User: How does this starting minibinder sit against its target, an NTP pyrophosphohydrolase MazG-like domain-containing protein?

Target: MLKMENTNHTLKDVQKRVDRYISQFKEGYFSPLALMARLSEETGELAREINHYHGEKPKKATEKENTVEEEVGDMIFVLACLANSLEFDLSDSFEKSMQKFETRDKNRWTRKEGEDSHGN

Starting design: SNLTKPERLAALRLEKSMLKTMAAQLMDLANALIILVDKAVKEAEANGDPQGKINRLKSFLGMAQGLYTLVDALSIAVSEAFDKKIAAVEAE

This is the structural model for those sequences.
């Protein structure tokens, strides 16, 4: 049976692919602390790229062009490593957060409806 | 050297605490990024900046919000994973 789309991935597929990649190495996964430190680094790089795009600190002519998309990819890799290392299902964790976000935290950030409301 | 049961429990609790602290700090950073980018979106809209720039900034906002949410979920999962490890050692 041929698949029609082989570029679509569930979070479970992402975890499986990362596990297959990591399993090739004798050392295995980095420690959870090391992975968390890496995630902090990737977040800082994302912030730096956003700052360059916003224009507060334009890139120098000699700087290599990293994209926000590349930084997000690196973050997804690290998150999958953390999930595999700690033996949890990233999809389940995402679902728990979305339920919390959609119920208890639904007004945590500015809603589009609030931006469209001009009632003063 | 072989750690005693109390020493192994102390080490697990310390690692749990350190991971939770790092996650909290990362969430604070993501939230600061959310606030910064949300302000940039509003300023770009008020200034009449090109729609392409506005859309790109909105994408960054969504990514920062997603990161915040996933790190929050990660922090909860860390607590659960370490509580299982601690319970297993306690039951020895």
């Amino acid at each position: 049976m041929l698949k029609m789309e082989n570029t679509n991935h569930t979070l479970k597929d992402v975890q499986k692919r990362v596990d297959r990649y990591i399993s090739q190495f004798k050392e295995g996964y980095f420690s959870p602390l090391a992975l968390m430190a890496r995630l902090s680094e990737e977040t800082g790089e994302l912030a730096r790229e956003i700052n360059h795009y916003h224009g507060e600190k334009p890139k120098k002519a000699t700087e290599k062009e990293n994209t926000v998309e590349e930084e997000v990819g690196d973050m997804i890799f690290v998150l999958a490593c953390l999930a595999n290392s700690l033996e949890f299902d990233l999809s389940d964790s995402f679902e728990k957060s979305m339920q919390k976000f959609e119920t208890r935290d639904k007004n945590r950030w500015t809603r589009k409806e609030g931006e469209d409301s001009h009632g003063n | 050297s072989n750690l005693t049961k109390p020493e192994r429990l102390a080490a697990l609790r310390l690692e749990k605490s350190m991971l939770k602290t790092m996650a909290a700090q990362l969430m604070d950073l993501a939230n600061a990024l959310i606030i910064l980018v949300d302000k940039a979106v509003k300023e770009a809209e008020a200034n009449g900046d090109p729609q392409g720039k506005i859309n790109r900034l909105k994408s960054f906002l969504g990514m920062a919000q997603g990161l915040y949410t996933l790190v929050d979920a990660l922090s909860i999962a860390v607590s659960e994973a370490f509580d299982k490890k601690i319970a297993a050692v306690e039951a020895e």

Expert: Two binder helices lie across a mostly helical surface. The first runs from target Leu33 to His54. The second covers hydrophobic residues such as target Val72 and Leu79 and forms salt bridges with target Glu69, Lys96 and Lys100. All structures and binding outcomes here are computed rather than measured.

User: Is binder leucine 19 to isoleucine stronger, weaker or unchanged?

Expert: Predicted binding is unchanged. Both isomers nestle against target Pro32, Leu33 and Met36, so either branching pattern seems to fit. The start remains the working design, the best so far, on which each mutant is built.

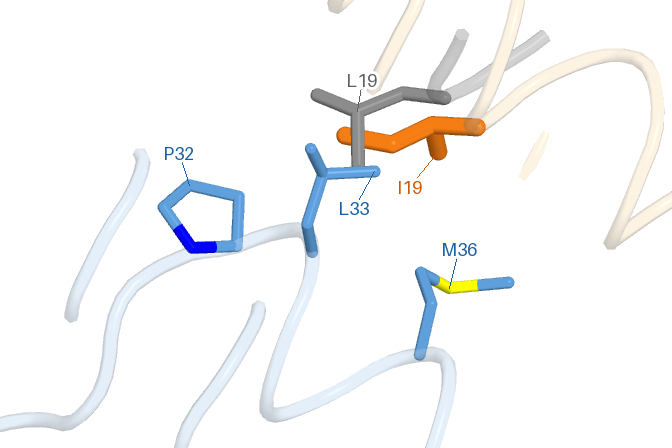
Leucine 19 to isoleucine, with the old side chain gray, the new one orange, and target Pro32, Leu33 and Met36 blue. Dashes in these pictures mark polar contacts in a single prediction; the discussion ignores those that don't recur across predictions.

User: Do asparagine 31 to threonine and leucine 67 to isoleucine together tighten or loosen the modelled complex?

Expert: Neither, so both are set aside. Binder Asn31 grazes target Arg108 and Trp109, and threonine grazes only Arg108. Binder residue 67 trades target Thr43 for Leu46 and Met75, perhaps an even exchange.

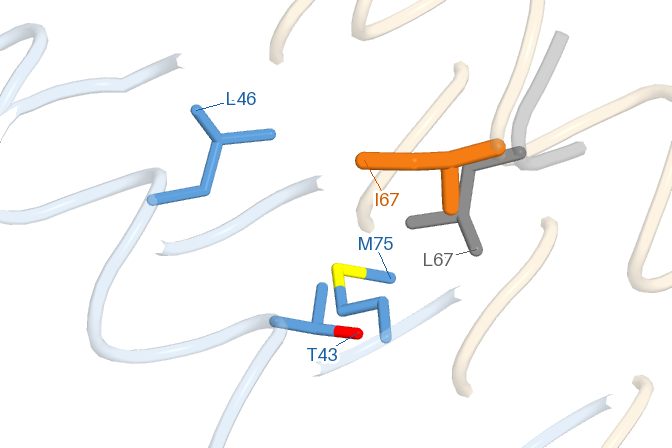
Leucine 67 to isoleucine, with target Thr43, Leu46 and Met75.

User: How does alanine 73 to asparagine fare against the working design?

Expert: It is predicted to fare worse. Binder Ala73, on the second helix, rests against target Ser93. The mutant cannot be placed reliably, so crowding by the larger, polar side chain is only an inference.

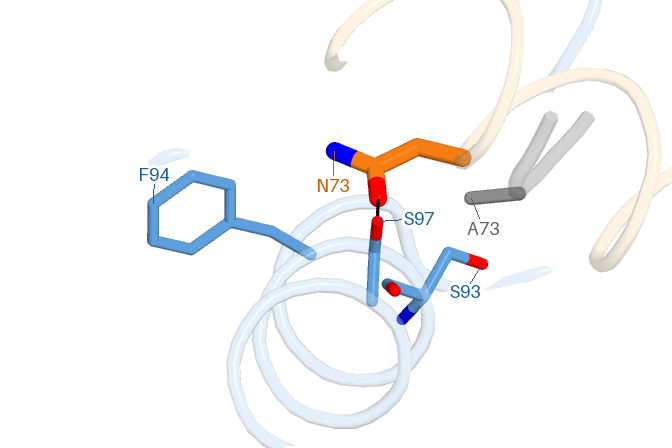
Alanine 73 to asparagine, with target Ser93, Phe94 and Ser97.

User: Does leucine 19 to tyrosine count as stronger, weaker or no change?

Expert: Weaker, by prediction. No dependable binding arrangement emerges. The nonpolar patch that leucine occupies, target Pro32, Leu33 and Met36, may not accommodate a bulky ring with a hydroxyl.

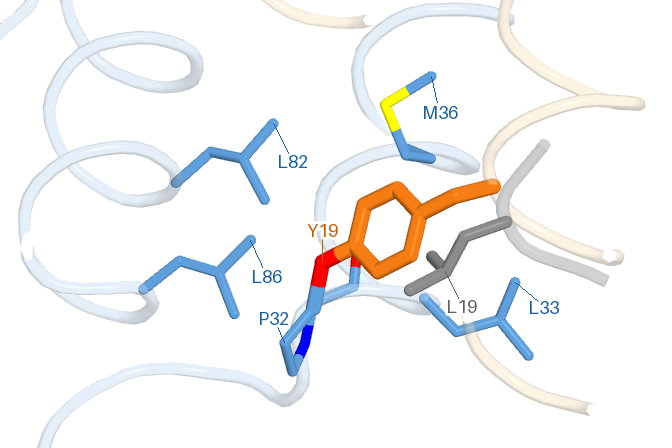
Leucine 19 to tyrosine, with target Pro32, Leu33, Met36, Leu82 and Leu86.

User: Does phenylalanine 60 to methionine tighten or loosen the complex?

Expert: The modelled complex is about as tight, and phenylalanine stays. Methionine keeps the ring's contacts with target Tyr53 and Val68 but loses Ile50. A flexible hydrophobic chain seems an adequate substitute here on the second helix.

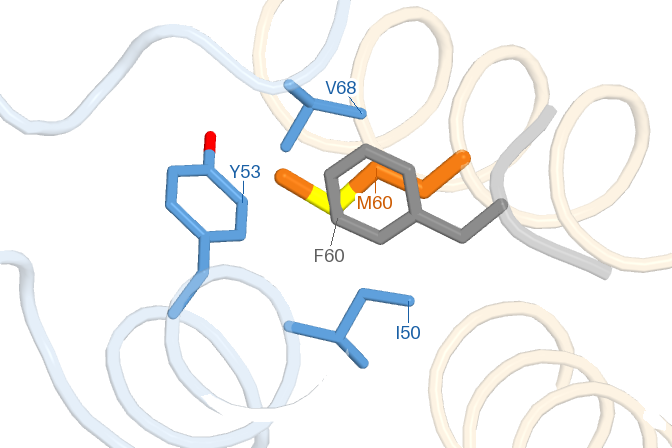
Phenylalanine 60 to methionine, with target Ile50, Tyr53 and Val68.

User: How does leucine 29 to arginine compare?

Expert: It fares better in the predictions. Leucine, on the first helix, leans on target Thr43, whereas arginine hydrogen-bonds to both the side chain and backbone of target Ser40. A long hydrogen-bond donor probably suits this polar spot. Binder Leu57 also gains contact with target Tyr53. Arg29 joins the working design.

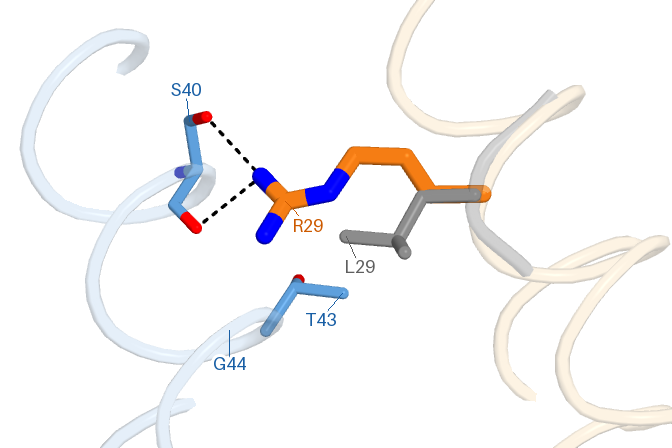
Leucine 29 to arginine, with target Ser40, Thr43 and Gly44.

User: Where does leucine 57 to alanine with phenylalanine 60 to valine fall: stronger, weaker or unchanged?

Expert: Expected binding is about unchanged, and neither is kept. Binder residue 57 lets go of target Tyr53, while residue 60 retains target Ile50 but loses Tyr53 and Val68. The contacts don't explain why these losses cost so little.

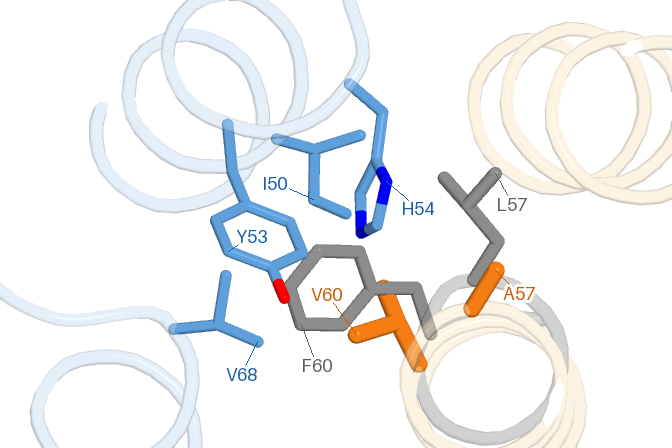
Leucine 57 to alanine and phenylalanine 60 to valine, with target Ile50, Tyr53, His54 and Val68.

User: Is the complex tighter or looser with alanine 73 to threonine?

Expert: Looser, in the model. Threonine still touches target Ser93 and hydrogen-bonds to Ser97, as alanine's backbone does. Elsewhere, binder Val78 gains target Leu86, but binder Leu57, Tyr68 and Leu74 lose target Tyr53, Phe101 and Met36, respectively. Together with the asparagine result, this suggests that extra bulk here disturbs the helix's seating.

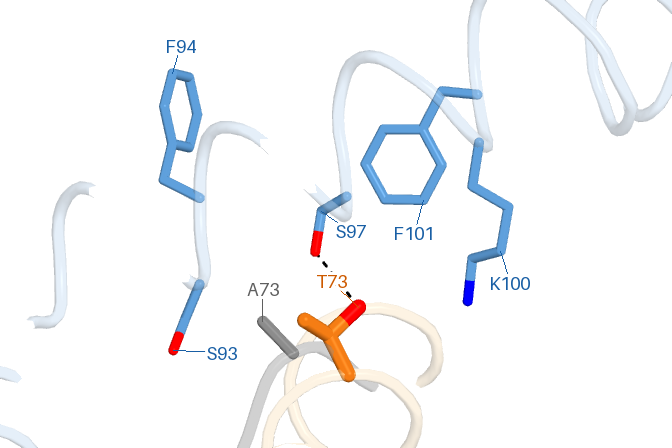
Alanine 73 to threonine, with target Ser93, Phe94, Ser97, Lys100 and Phe101.

User: How does alanine 23 to glycine fare?

Expert: About equally, by prediction, so alanine stays. Either residue only skims target Met36 from the first helix, so the methyl group probably adds little.

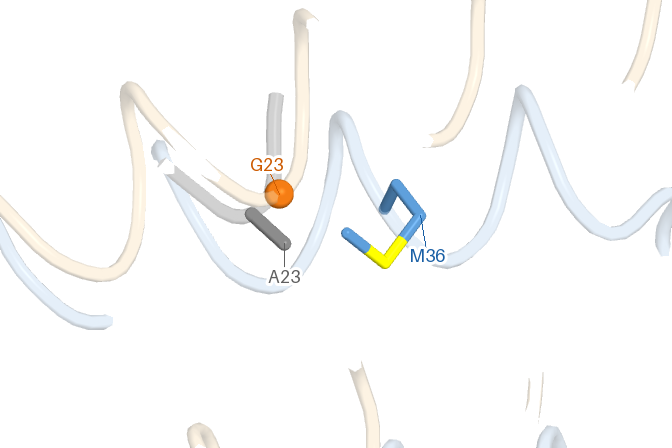
Alanine 23 to glycine, with target Met36.

User: Is glutamate 15 to valine plus alanine 40 to leucine stronger, weaker or the same?

Expert: It is a weaker predicted binder. Near opposite ends of the first helix, binder Glu15 meets target Leu33 and binder Ala40 meets target His54. The mutant has no trustworthy placement, and neither substitution can be blamed alone.

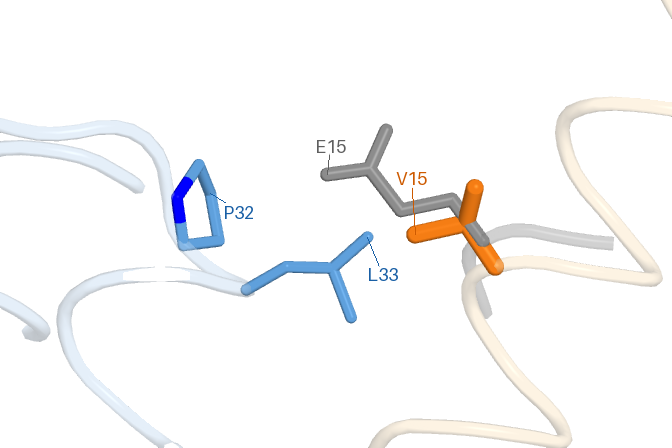
Glutamate 15 to valine, with target Pro32 and Leu33.

User: Does alanine 30 to leucine tighten or loosen the complex?

Expert: It tightens the modelled complex greatly. Alanine makes no lasting target contact, but leucine reaches from the first helix to target Thr43. Binder Leu67 shifts from target Thr43 to Val72, and binder Leu70 gains target Leu90. The larger hydrophobic side chain plausibly fills a gap. The working design now carries Arg29 and Leu30.

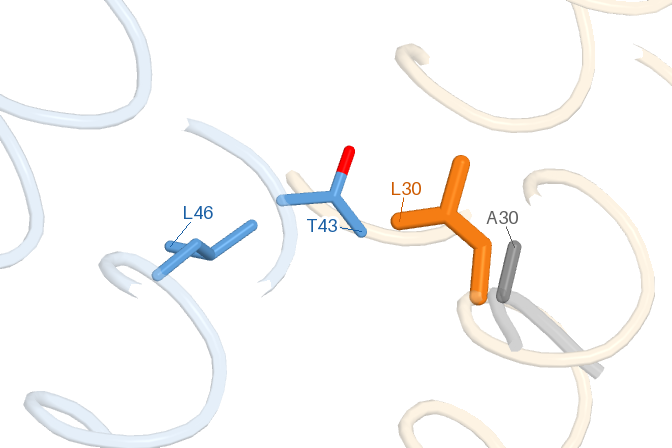
Alanine 30 to leucine, with target Thr43 and Leu46.

User: How does arginine 29 to lysine do against that design?

Expert: It is expected to do about equally well, and arginine stays. Both hydrogen-bond to target Ser40, suggesting that either long, positively charged donor serves.

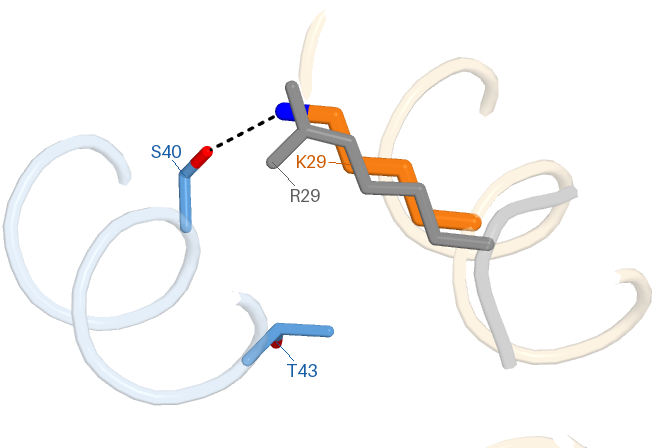
Arginine 29 to lysine, with target Ser40 and Thr43.

User: Stronger, weaker or no change for isoleucine 34 to valine?

Expert: No change is predicted, so isoleucine remains. Both lie against Trp109 in a target loop, and isoleucine's extra carbon appears dispensable.

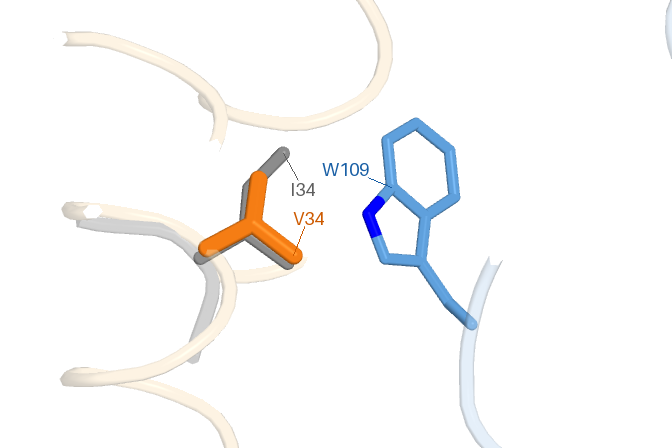
Isoleucine 34 to valine, with target Trp109.

User: On the current working design, does phenylalanine 60 to methionine tighten or loosen the complex?

Expert: Neither, according to the model. This time methionine preserves the ring's contacts with target Ile50, Tyr53 and Val68, again suggesting that aromaticity is optional. Phenylalanine is retained.

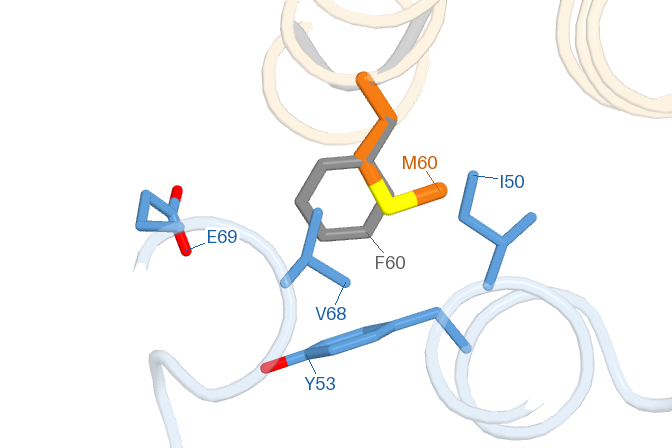
Phenylalanine 60 to methionine, with target Ile50, Tyr53, Val68 and Glu69.

User: How does leucine 26 to isoleucine with alanine 77 to glycine fare?

Expert: The pair is predicted to fare better, and both enter the working design. On the first helix, isoleucine keeps target Leu39, Ser40 and Thr43 and adds Met36. On the second, alanine presses against target Phe88, whereas glycine only brushes Phe88 and Ser93.

Binder Leu70 swaps target Leu90 for Leu11, binder Ile76 gains target Lys96, and binder Ala73 gains target Phe94 while losing its backbone hydrogen bond to Ser97. The helices may settle differently, but neither substitution can be credited alone.

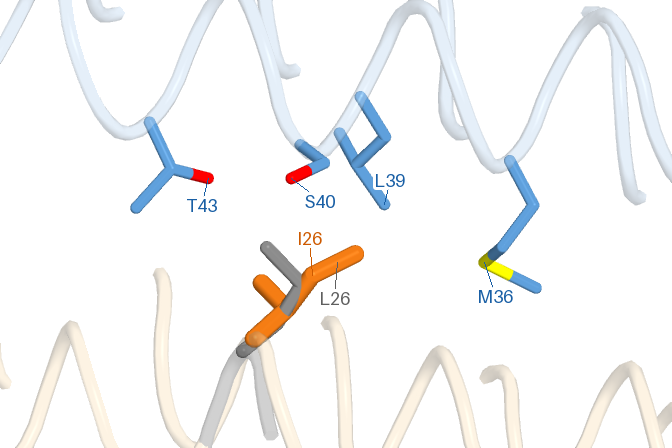
Leucine 26 to isoleucine, with target Met36, Leu39, Ser40 and Thr43.

User: Is valine 37 to methionine stronger, weaker or unchanged?

Expert: Computed binding is about unchanged, so valine stays. Methionine settles against target Ile50, which valine now hardly reaches, but the added contact brings no evident benefit.

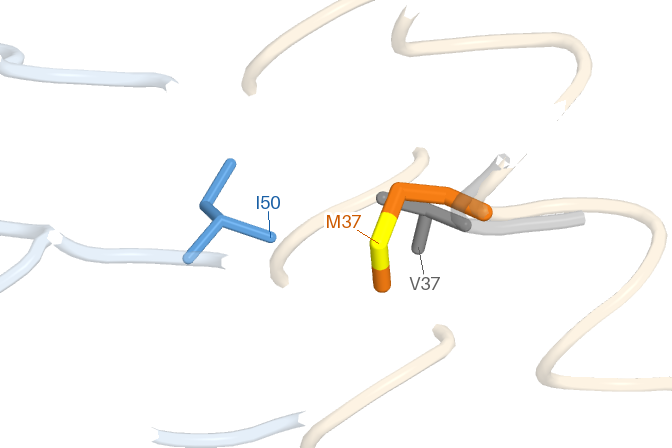
Valine 37 to methionine, with target Ile50.

User: Which design is best overall?

Expert: It combines leucine 26 to isoleucine, leucine 29 to arginine, alanine 30 to leucine and alanine 77 to glycine. It is predicted to bind far better than the start, with a confidently modelled interface.

Final design: SNLTKPERLAALRLEKSMLKTMAAQIMDRLNALIILVDKAVKEAEANGDPQGKINRLKSFLGMAQGLYTLVDALSIGVSEAFDKKIAAVEAE

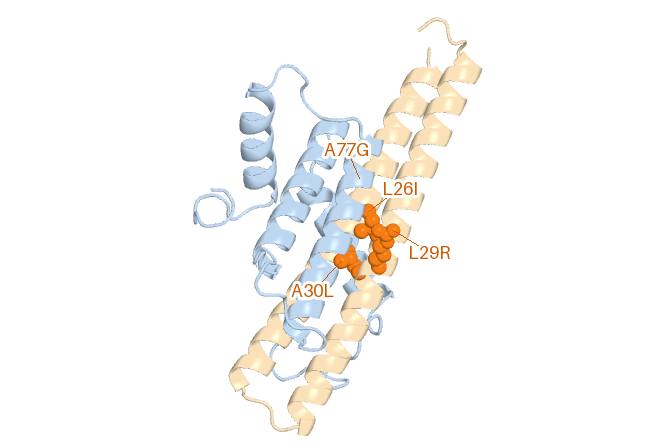
The whole final complex, with the target pale blue, the binder pale orange and side chains that differ from the start as orange spheres.

User: What does this target want from a binder?

Expert: The predictions favor a hydrophobic face spanning both helices. Binder Leu19, Met22 and Ile26 gather around target Met36, while binder Leu67, Leu70 and Leu74 cover the target's stretch from Val72 to Phe88. Binder Arg56, Asp72 and Glu80 supply salt bridges, though no mutant tests them.

The clearest preferences on the binder are leucine at 30, reaching target Thr43 and Met75, and arginine or lysine at 29, hydrogen-bonding to target Ser40. Isoleucine at 26 and glycine at 77 are favored as a pair. Binder position 19 takes leucine or isoleucine, and positions 34, 37 and 60 tolerate the hydrophobic alternatives tried.

The predictions also favor keeping the small alanine at binder position 73 over asparagine or threonine, and avoiding tyrosine at 19 and the combination of valine at 15 with leucine at 40.